Biochemist: A loop tryptophan beside a run of strand marks this site on CC_1215, a UPF0178 protein from Caulobacter vibrioides.

The target sequence is: MVATLFIDADACPVKDEAYKVAARHGYKTFVVSNSWIRVPATPVIEQIVVDAGPDVADDWIAERCGPGDVVVTNDIPLADRVLKAGGAAVAPNGRVFSHDMIGSALASRSIGEHLRSMGEVTKGPAAFANADRSRFLQALDQLVVKAKRAAPR

Our 89-residue minibinder starts as: MARRLRLRLDDLEYEITYDDGIVTVSNGDEPVDLTVDEFFSFLVDIARKHRIKSPADFIYDVMSRMERELGLRDFRLRKEKGAVIVTFR

Backbone model:
Amino acid sequence: MVATLFIDADACPVKDEAYKVAARHGYKTFVVSNSWIRVPATPVIEQIVVDAGPDVADDWIAERCGPGDVVVTNDIPLADRVLKAGGAAVAPNGRVFSHDMIGSALASRSIGEHLRSMGEVTKGPAAFANADRSRFLQALDQLVVKAKRAAPR
Amino acid sequence: MARRLRLRLDDLEYEITYDDGIVTVSNGDEPVDLTVDEFFSFLVDIARKHRIKSPADFIYDVMSRMERELGLRDFRLRKEKGAVIVTFR
């Protein structure tokens, strides 16, 4: 069983950092998106172009993720599914998902969706900074080390 | 003898040729030269613009024809339901 890094690539600014960590640890990488994203020319990194739809990329990832695997995503419902499947999830800003944090995050997202449906527009995420890249690199590396201990040999 | 691929969407017909990393696209007007990456982005854009139900199937079909009929070798494609898997060379 090959340890796998899945990148939910919609608006992911840290793909290069993720590639470096995956290469260091011998992880296969899937870059999953409904748009075209150039990835490095190597057999261990593949782009997965999925059909458009609210859950298509999430389903593709969650159906294939298990213990030893790591997912990079901002999508809280996907992170929840990944944790339930025994995998690990981290956001591009370096925030590692846990079951407790997901419960709180899902409640907050529902409030934001309700406000948007009432015509209010919340601001987008804060600009992504170099400190976020460093935090992500460190978090992902530590998470992969931990995930390797959980993976079958 | 240049080989050509014709792609018809609604009332538009595109004529596509490929040579040494450059994809040339024409619809009867001035041809436009694209890199392979730009051509992939073009396919995503026109699939969205024409509301194609499965962009993955569309991209797979067009790029498979590019490989077979025009000799494009930049990547390898595999198809799954609702997805196309791309490995770059």

How does it sit?

Structural biologist: All structures and outcomes here are computed, and none is measured in an assay. The binder's sixth strand pairs with the target's strand through backbone hydrogen bonds to Gln47 and Val49. Its first helix faces the target's Trp36 and Arg38, and the start of its second meets the target's Asp51. Each mutant is built on the running best and compared with it.

Biochemist: Is binding preserved with D37N?

Structural biologist: Preserved and greatly improved, the prediction says. In the first helix, the binder's Asp37 forms a salt bridge with the target's Arg38. Neutral Asn37 keeps only the packing, so the contacts don't explain the gain. This becomes the running best.

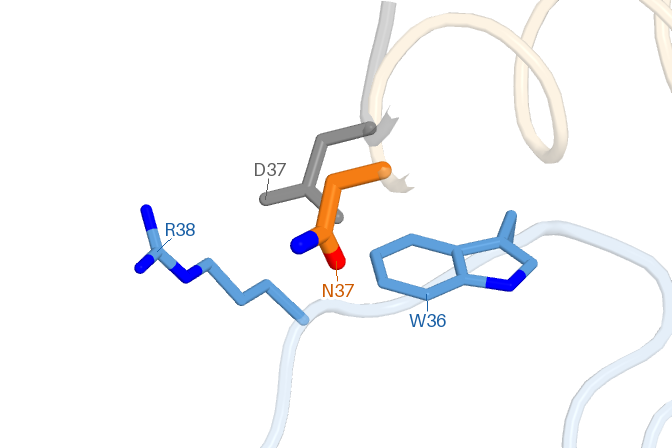
D37N beside the target's Trp36 and Arg38, with the old side chain gray, the new one orange and target residues blue. Dashes in these pictures mark polar contacts in a single prediction; a bond that most other predictions lack is treated as absent in the text.

Biochemist: Characterise the outcome of R78E.

Structural biologist: Impaired binding is predicted. The binder's Arg78, in the fifth strand, pairs with the target's Glu46, though it also lies near the target's positive Lys28. Glu78 makes no lasting contact, and losing the salt bridge probably outweighs any relief from repulsion. Arg78 stays.

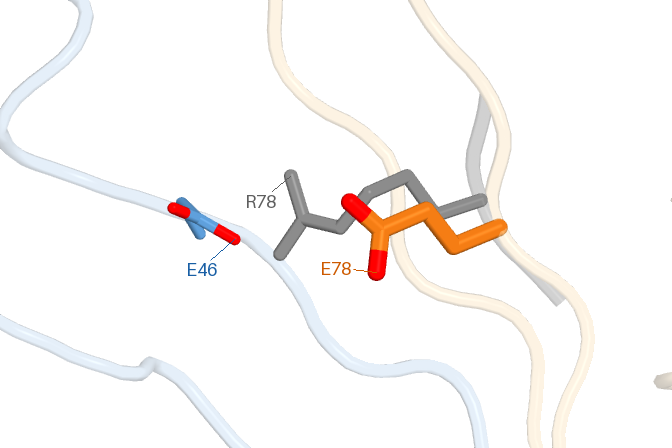
R78E with the target's Glu46.

Biochemist: Do S54T and A56F together make it bind better?

Structural biologist: No, it's predicted to bind far worse, with no reliable placement on the target. The binder's loop residue Ser54 and the backbone of its Ala56, in the second helix, normally hydrogen-bond to the target's Asp51. Extra bulk may crowd that spot, but neither edit is isolated. Both are dropped.

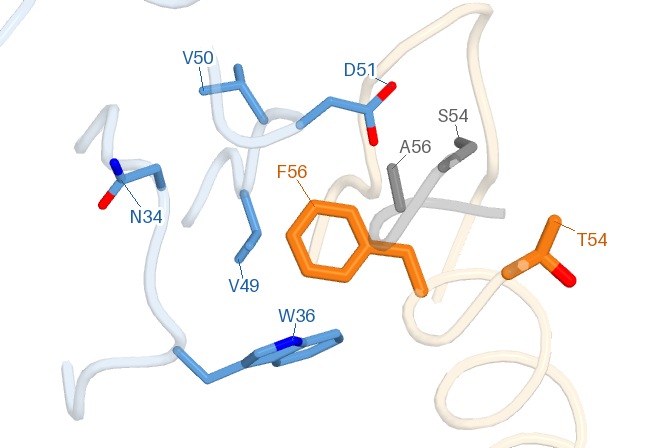
S54T and A56F near the target's Trp36, Val49 and Asp51.

Biochemist: With N37P and I85Y, is binding tightened or loosened?

Structural biologist: Greatly loosened, by the look of the prediction, and the pose is uncertain. Proline could distort the helix where the binder's Asn37 meets the target's Arg38. Tyrosine could be too large where the binder's Ile85, on the pairing strand, rests against the target's Glu46 and Ile48. We keep neither.

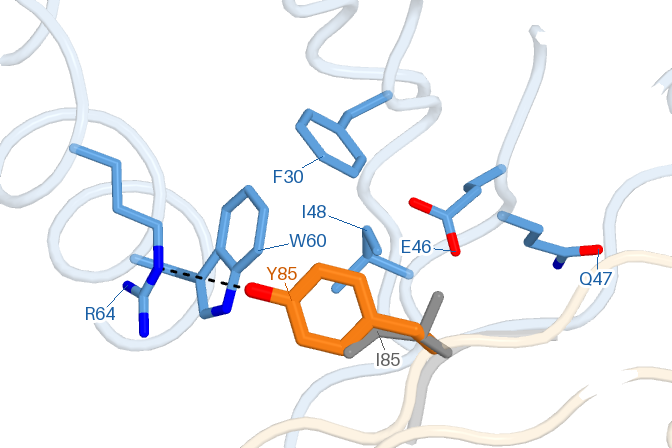
I85Y near the target's Glu46, Ile48 and Trp60.

Biochemist: How do T35D and F40M look?

Structural biologist: Promising: predicted binding improves. The binder's loop residue Thr35 has no stable partner, whereas Asp35 forms a salt bridge with the target's Arg38. In the first helix, flexible Met40 lies against the target's Trp36, as Phe40 does, and the binder's Phe75 replaces its Phe88 on that ring. Either edit could be responsible, and both join the running best.

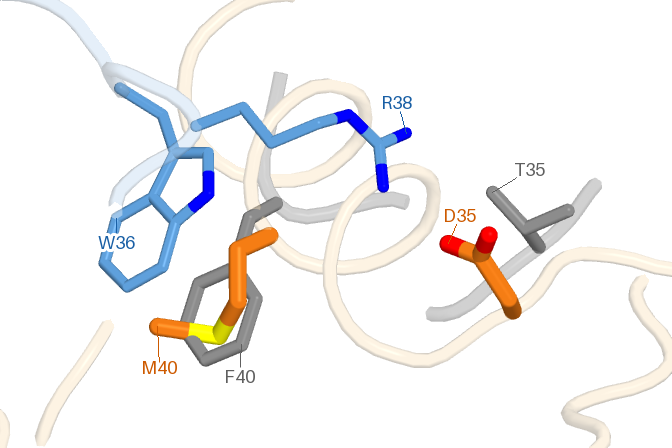
T35D and F40M with the target's Trp36 and Arg38.

Biochemist: Does the mutant with S41P and R48Q bind less well than the running best?

Structural biologist: Yes, far less well in the model. Both sit in the binder's first helix. Pro41 leans on the target's Trp36, which Ser41 only grazes, but Gln48 loses Arg48's hydrogen bond to the backbone of the target's Asn34. The binder's Asp35 bridge also goes, as does a hydrogen bond its Asn37 now makes to that tryptophan. Proline may be disturbing the helix. Both are discarded.

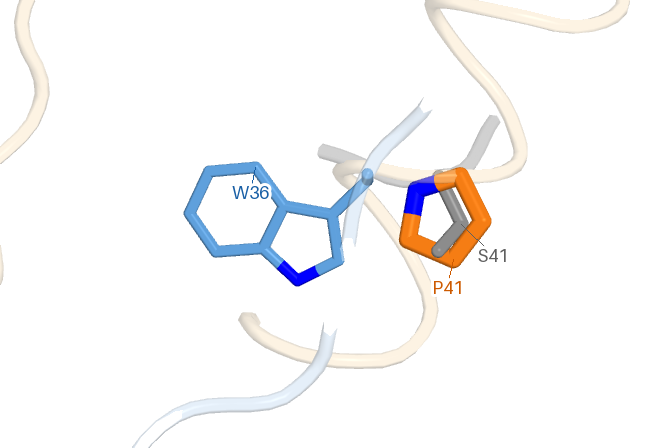
S41P beside the target's Trp36.

Biochemist: Is binding preserved with A56R?

Structural biologist: No, it's predicted to fall sharply. Replacing a backbone hydrogen bond, the binder's Arg56 forms a salt bridge with the target's Asp51 and touches its Trp36 and Val49. More binder residues reach the tryptophan, but the binder's Asn37, Arg48 and Ser54 lose their hydrogen bonds. The long side chain seems to shift the whole fit, so Ala56 stays.

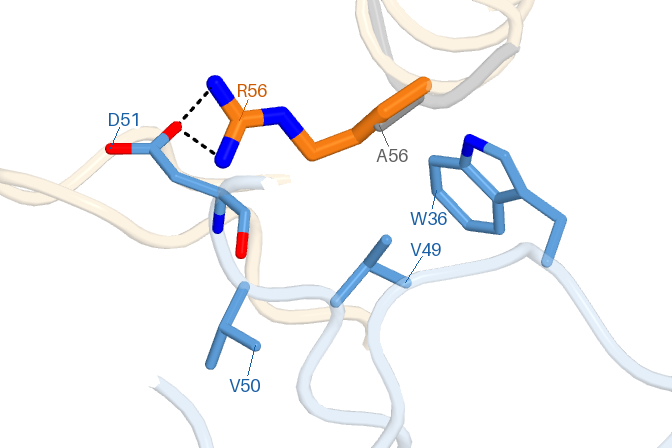
A56R near the target's Trp36, Val49 and Asp51, with the old binder laid onto the new pose.

Biochemist: Characterise N37V with R78T.

Structural biologist: Severely impaired binding is predicted, without a trustworthy pose. Valine's side chain cannot supply the hydrogen bond from the binder's Asn37 to the target's Trp36, and threonine cannot replace the bridge from the binder's Arg78 to the target's Glu46. Either loss could matter, and we keep neither edit.

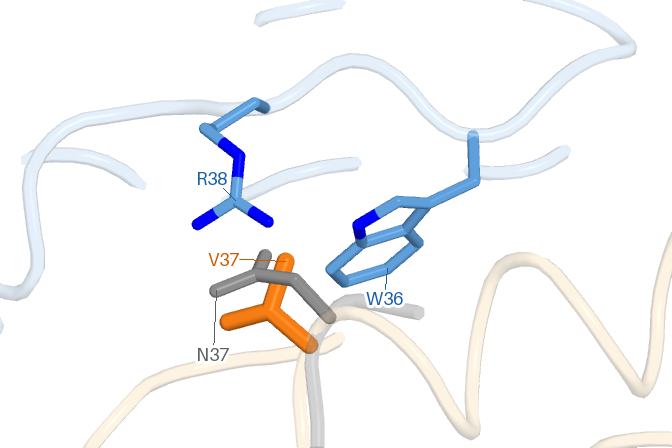
N37V beside the target's Trp36 and Arg38.

Biochemist: Does A56R with V86Q bind better?

Structural biologist: No, it's expected to bind worse. On the pairing strand, the binder's Gln86 keeps Val86's contacts with the target's Trp36 and Gln47, adding a hydrogen bond to the latter. The binder's Arg56 again bridges to the target's Asp51, while its Asp35, Asn37 and Arg48 lose polar contacts. The drop is smaller than with A56R alone, so glutamine may partly compensate. Neither is retained.

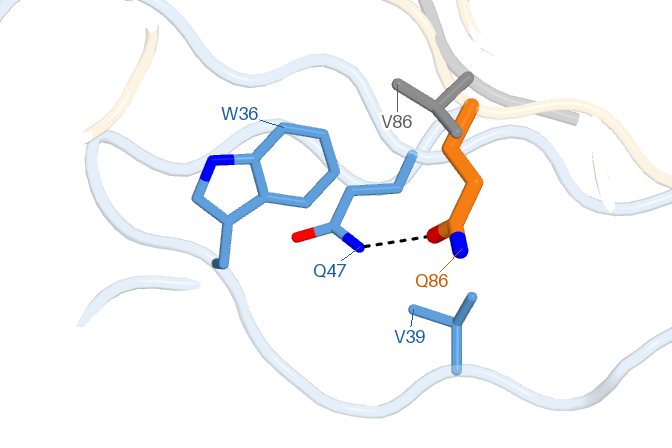
V86Q with the target's Trp36, Val39 and Gln47.

Biochemist: With E80Q and A83E, tightened or loosened?

Structural biologist: Much loosened, by the look of the model, which cannot settle on a pose. The binder's Glu80, in the fifth strand, hydrogen-bonds to the target's Trp60 and pairs with its Arg64, and glutamine lacks that charge. Meanwhile the binder's Ala83, against the target's Val50, becomes an acid in greasy surroundings. Both are plausible costs, and both edits are dropped.

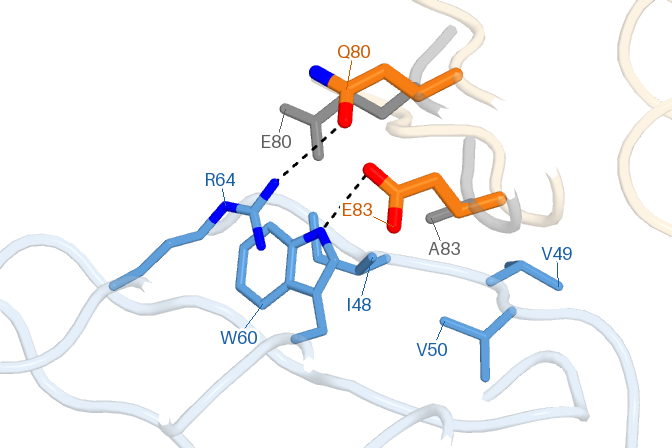
E80Q and A83E near the target's Val50, Trp60 and Arg64.

Biochemist: How does the reversal, N37D, look?

Structural biologist: Unremarkable, with predicted binding about unchanged. The binder's Asp37 keeps the hydrogen bond to the target's Trp36 and regains the bridge to its Arg38. Asparagine's earlier advantage therefore seems to depend on context, since the binder now carries Asp35 and Met40. Asn37 stays.

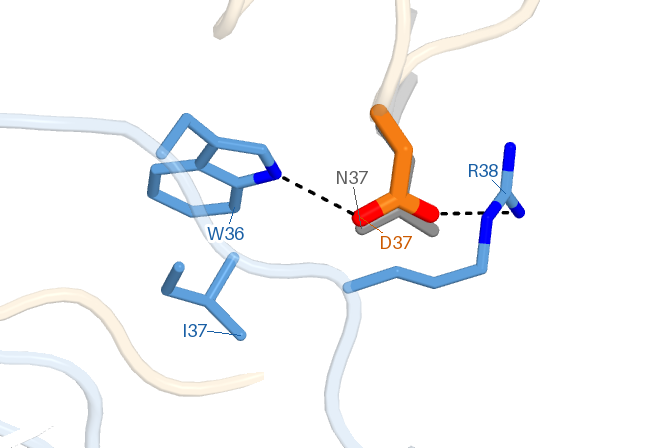
N37D beside the target's Trp36 and Arg38.

Biochemist: Does the mutant with P55Q and G82R bind less well than the running best?

Structural biologist: No, it's predicted to bind better. In the second helix, the binder's Pro55 simply rests on the target's Asp51. Gln55 has the backbone NH that proline lacks, and hydrogen-bonds to that aspartate as well as to the backbone of the target's Asn34 and Val50. The binder's loop residue Arg82 keeps Gly82's backbone bond to the same aspartate and adds packing against it and the target's Val56. Their shares can't be separated, and both enter the running best.

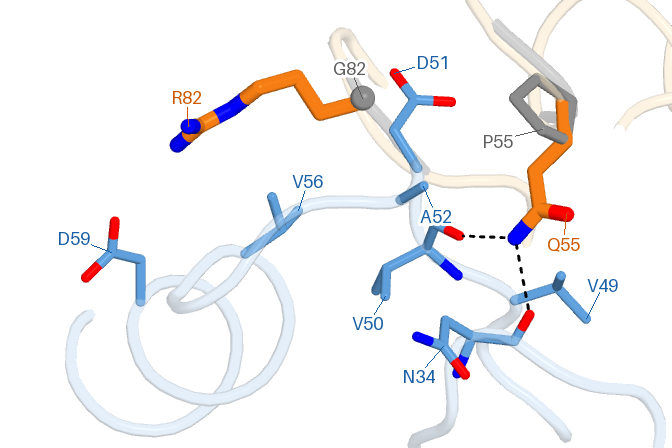
P55Q and G82R near the target's Asn34, Val50, Asp51 and Val56.

Biochemist: Is binding preserved with R48M and Q55N?

Structural biologist: No, it's reduced in the prediction. The binder's Met48 loses Arg48's hydrogen bond to the target's Asn34. The shorter Asn55 keeps its backbone bond to the target's Asp51 but no longer reaches its Asn34 or Val50. Long polar side chains seem useful here, so both edits go.

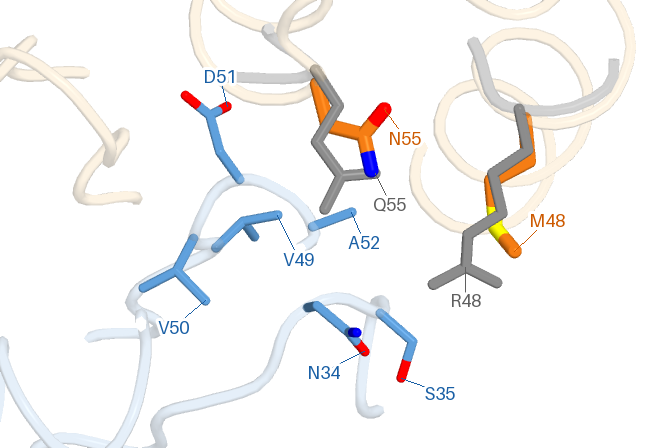
R48M and Q55N near the target's Asn34, Val50 and Asp51.

Biochemist: Characterise E80W with I85L.

Structural biologist: Impaired binding, as modelled. The binder's Trp80 lies against the target's Arg64, giving up Glu80's salt bridge and hydrogen bond. Its Leu85 keeps Ile85's contacts and adds the target's Phe30. The added packing apparently doesn't repay the polar losses, and neither edit stays.

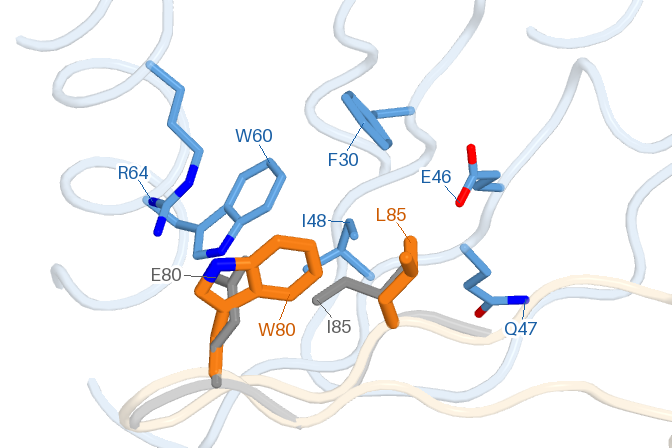
E80W and I85L near the target's Phe30, Ile48, Trp60 and Arg64.

Biochemist: Does E80W with A83V bind better?

Structural biologist: No, the prediction is worse. The binder's Trp80 touches the target's Trp60 and Arg64, and Val83 extends Ala83's contact with the target's Val50 to its Ile48 and Trp60. The binder's Arg82 even gains a bridge to the target's Asp51. Losing Glu80 is the common thread and a likely cause, though it is never changed alone. Both are dropped.

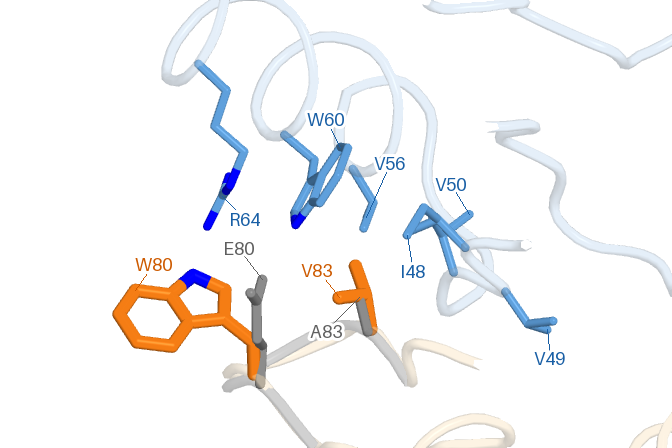
E80W and A83V near the target's Ile48, Val50, Trp60 and Arg64.

Biochemist: With D57S, tightened or loosened?

Structural biologist: Seemingly neither, in the prediction. Position 57, in the binder's second helix, makes no persistent target contact with either side chain. Asp57 stays.

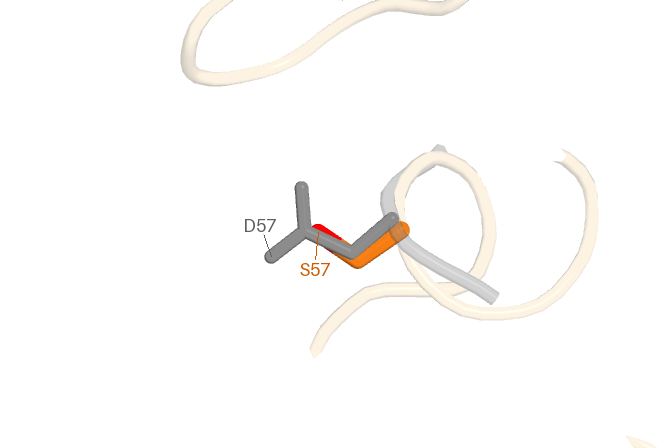
D57S, with no target residue close enough to draw.

Biochemist: Which design is best overall?

Structural biologist: The one carrying T35D, D37N, F40M, P55Q and G82R. Its interface is modelled confidently, and it's predicted to bind far better than the start.

Its sequence is: MARRLRLRLDDLEYEITYDDGIVTVSNGDEPVDLDVNEFMSFLVDIARKHRIKSQADFIYDVMSRMERELGLRDFRLRKEKRAVIVTFR

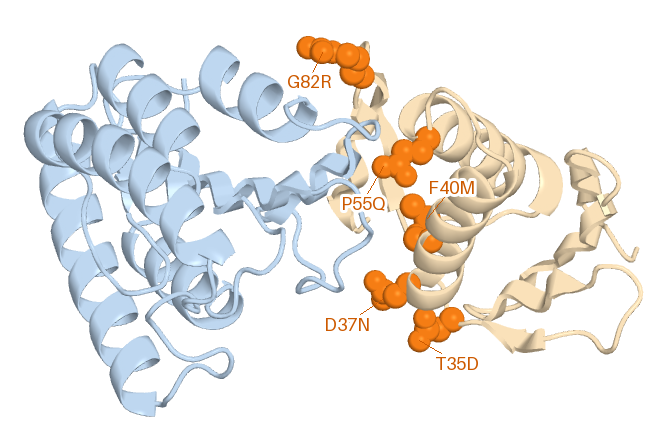
The final complex, with the target pale blue, the binder pale orange and side chains that differ from the start as orange spheres.

Biochemist: So what does this target want from a binder?

Structural biologist: The predictions favor a strand paired with the target's Gln47 and Val49, with the binder's Met40, Phe75 and Val86 giving nonpolar cover to the target's Trp36. On the binder, they favor an acid at 35 and asparagine or aspartate at 37 for the target's Arg38, Arg78 toward its Glu46, and Glu80 for its Trp60 and Arg64. The binder's long Arg48 and Gln55 reach the target's backbone, while its Ser54, small Ala56 and Arg82 surround the target's Asp51.

They disfavor bulk at binder position 56 and charge reversal at 78. Less certainly, because those edits come in pairs, avoid proline in the first helix, an acid at 83, tyrosine at 85 and trading Glu80's polar contacts for packing.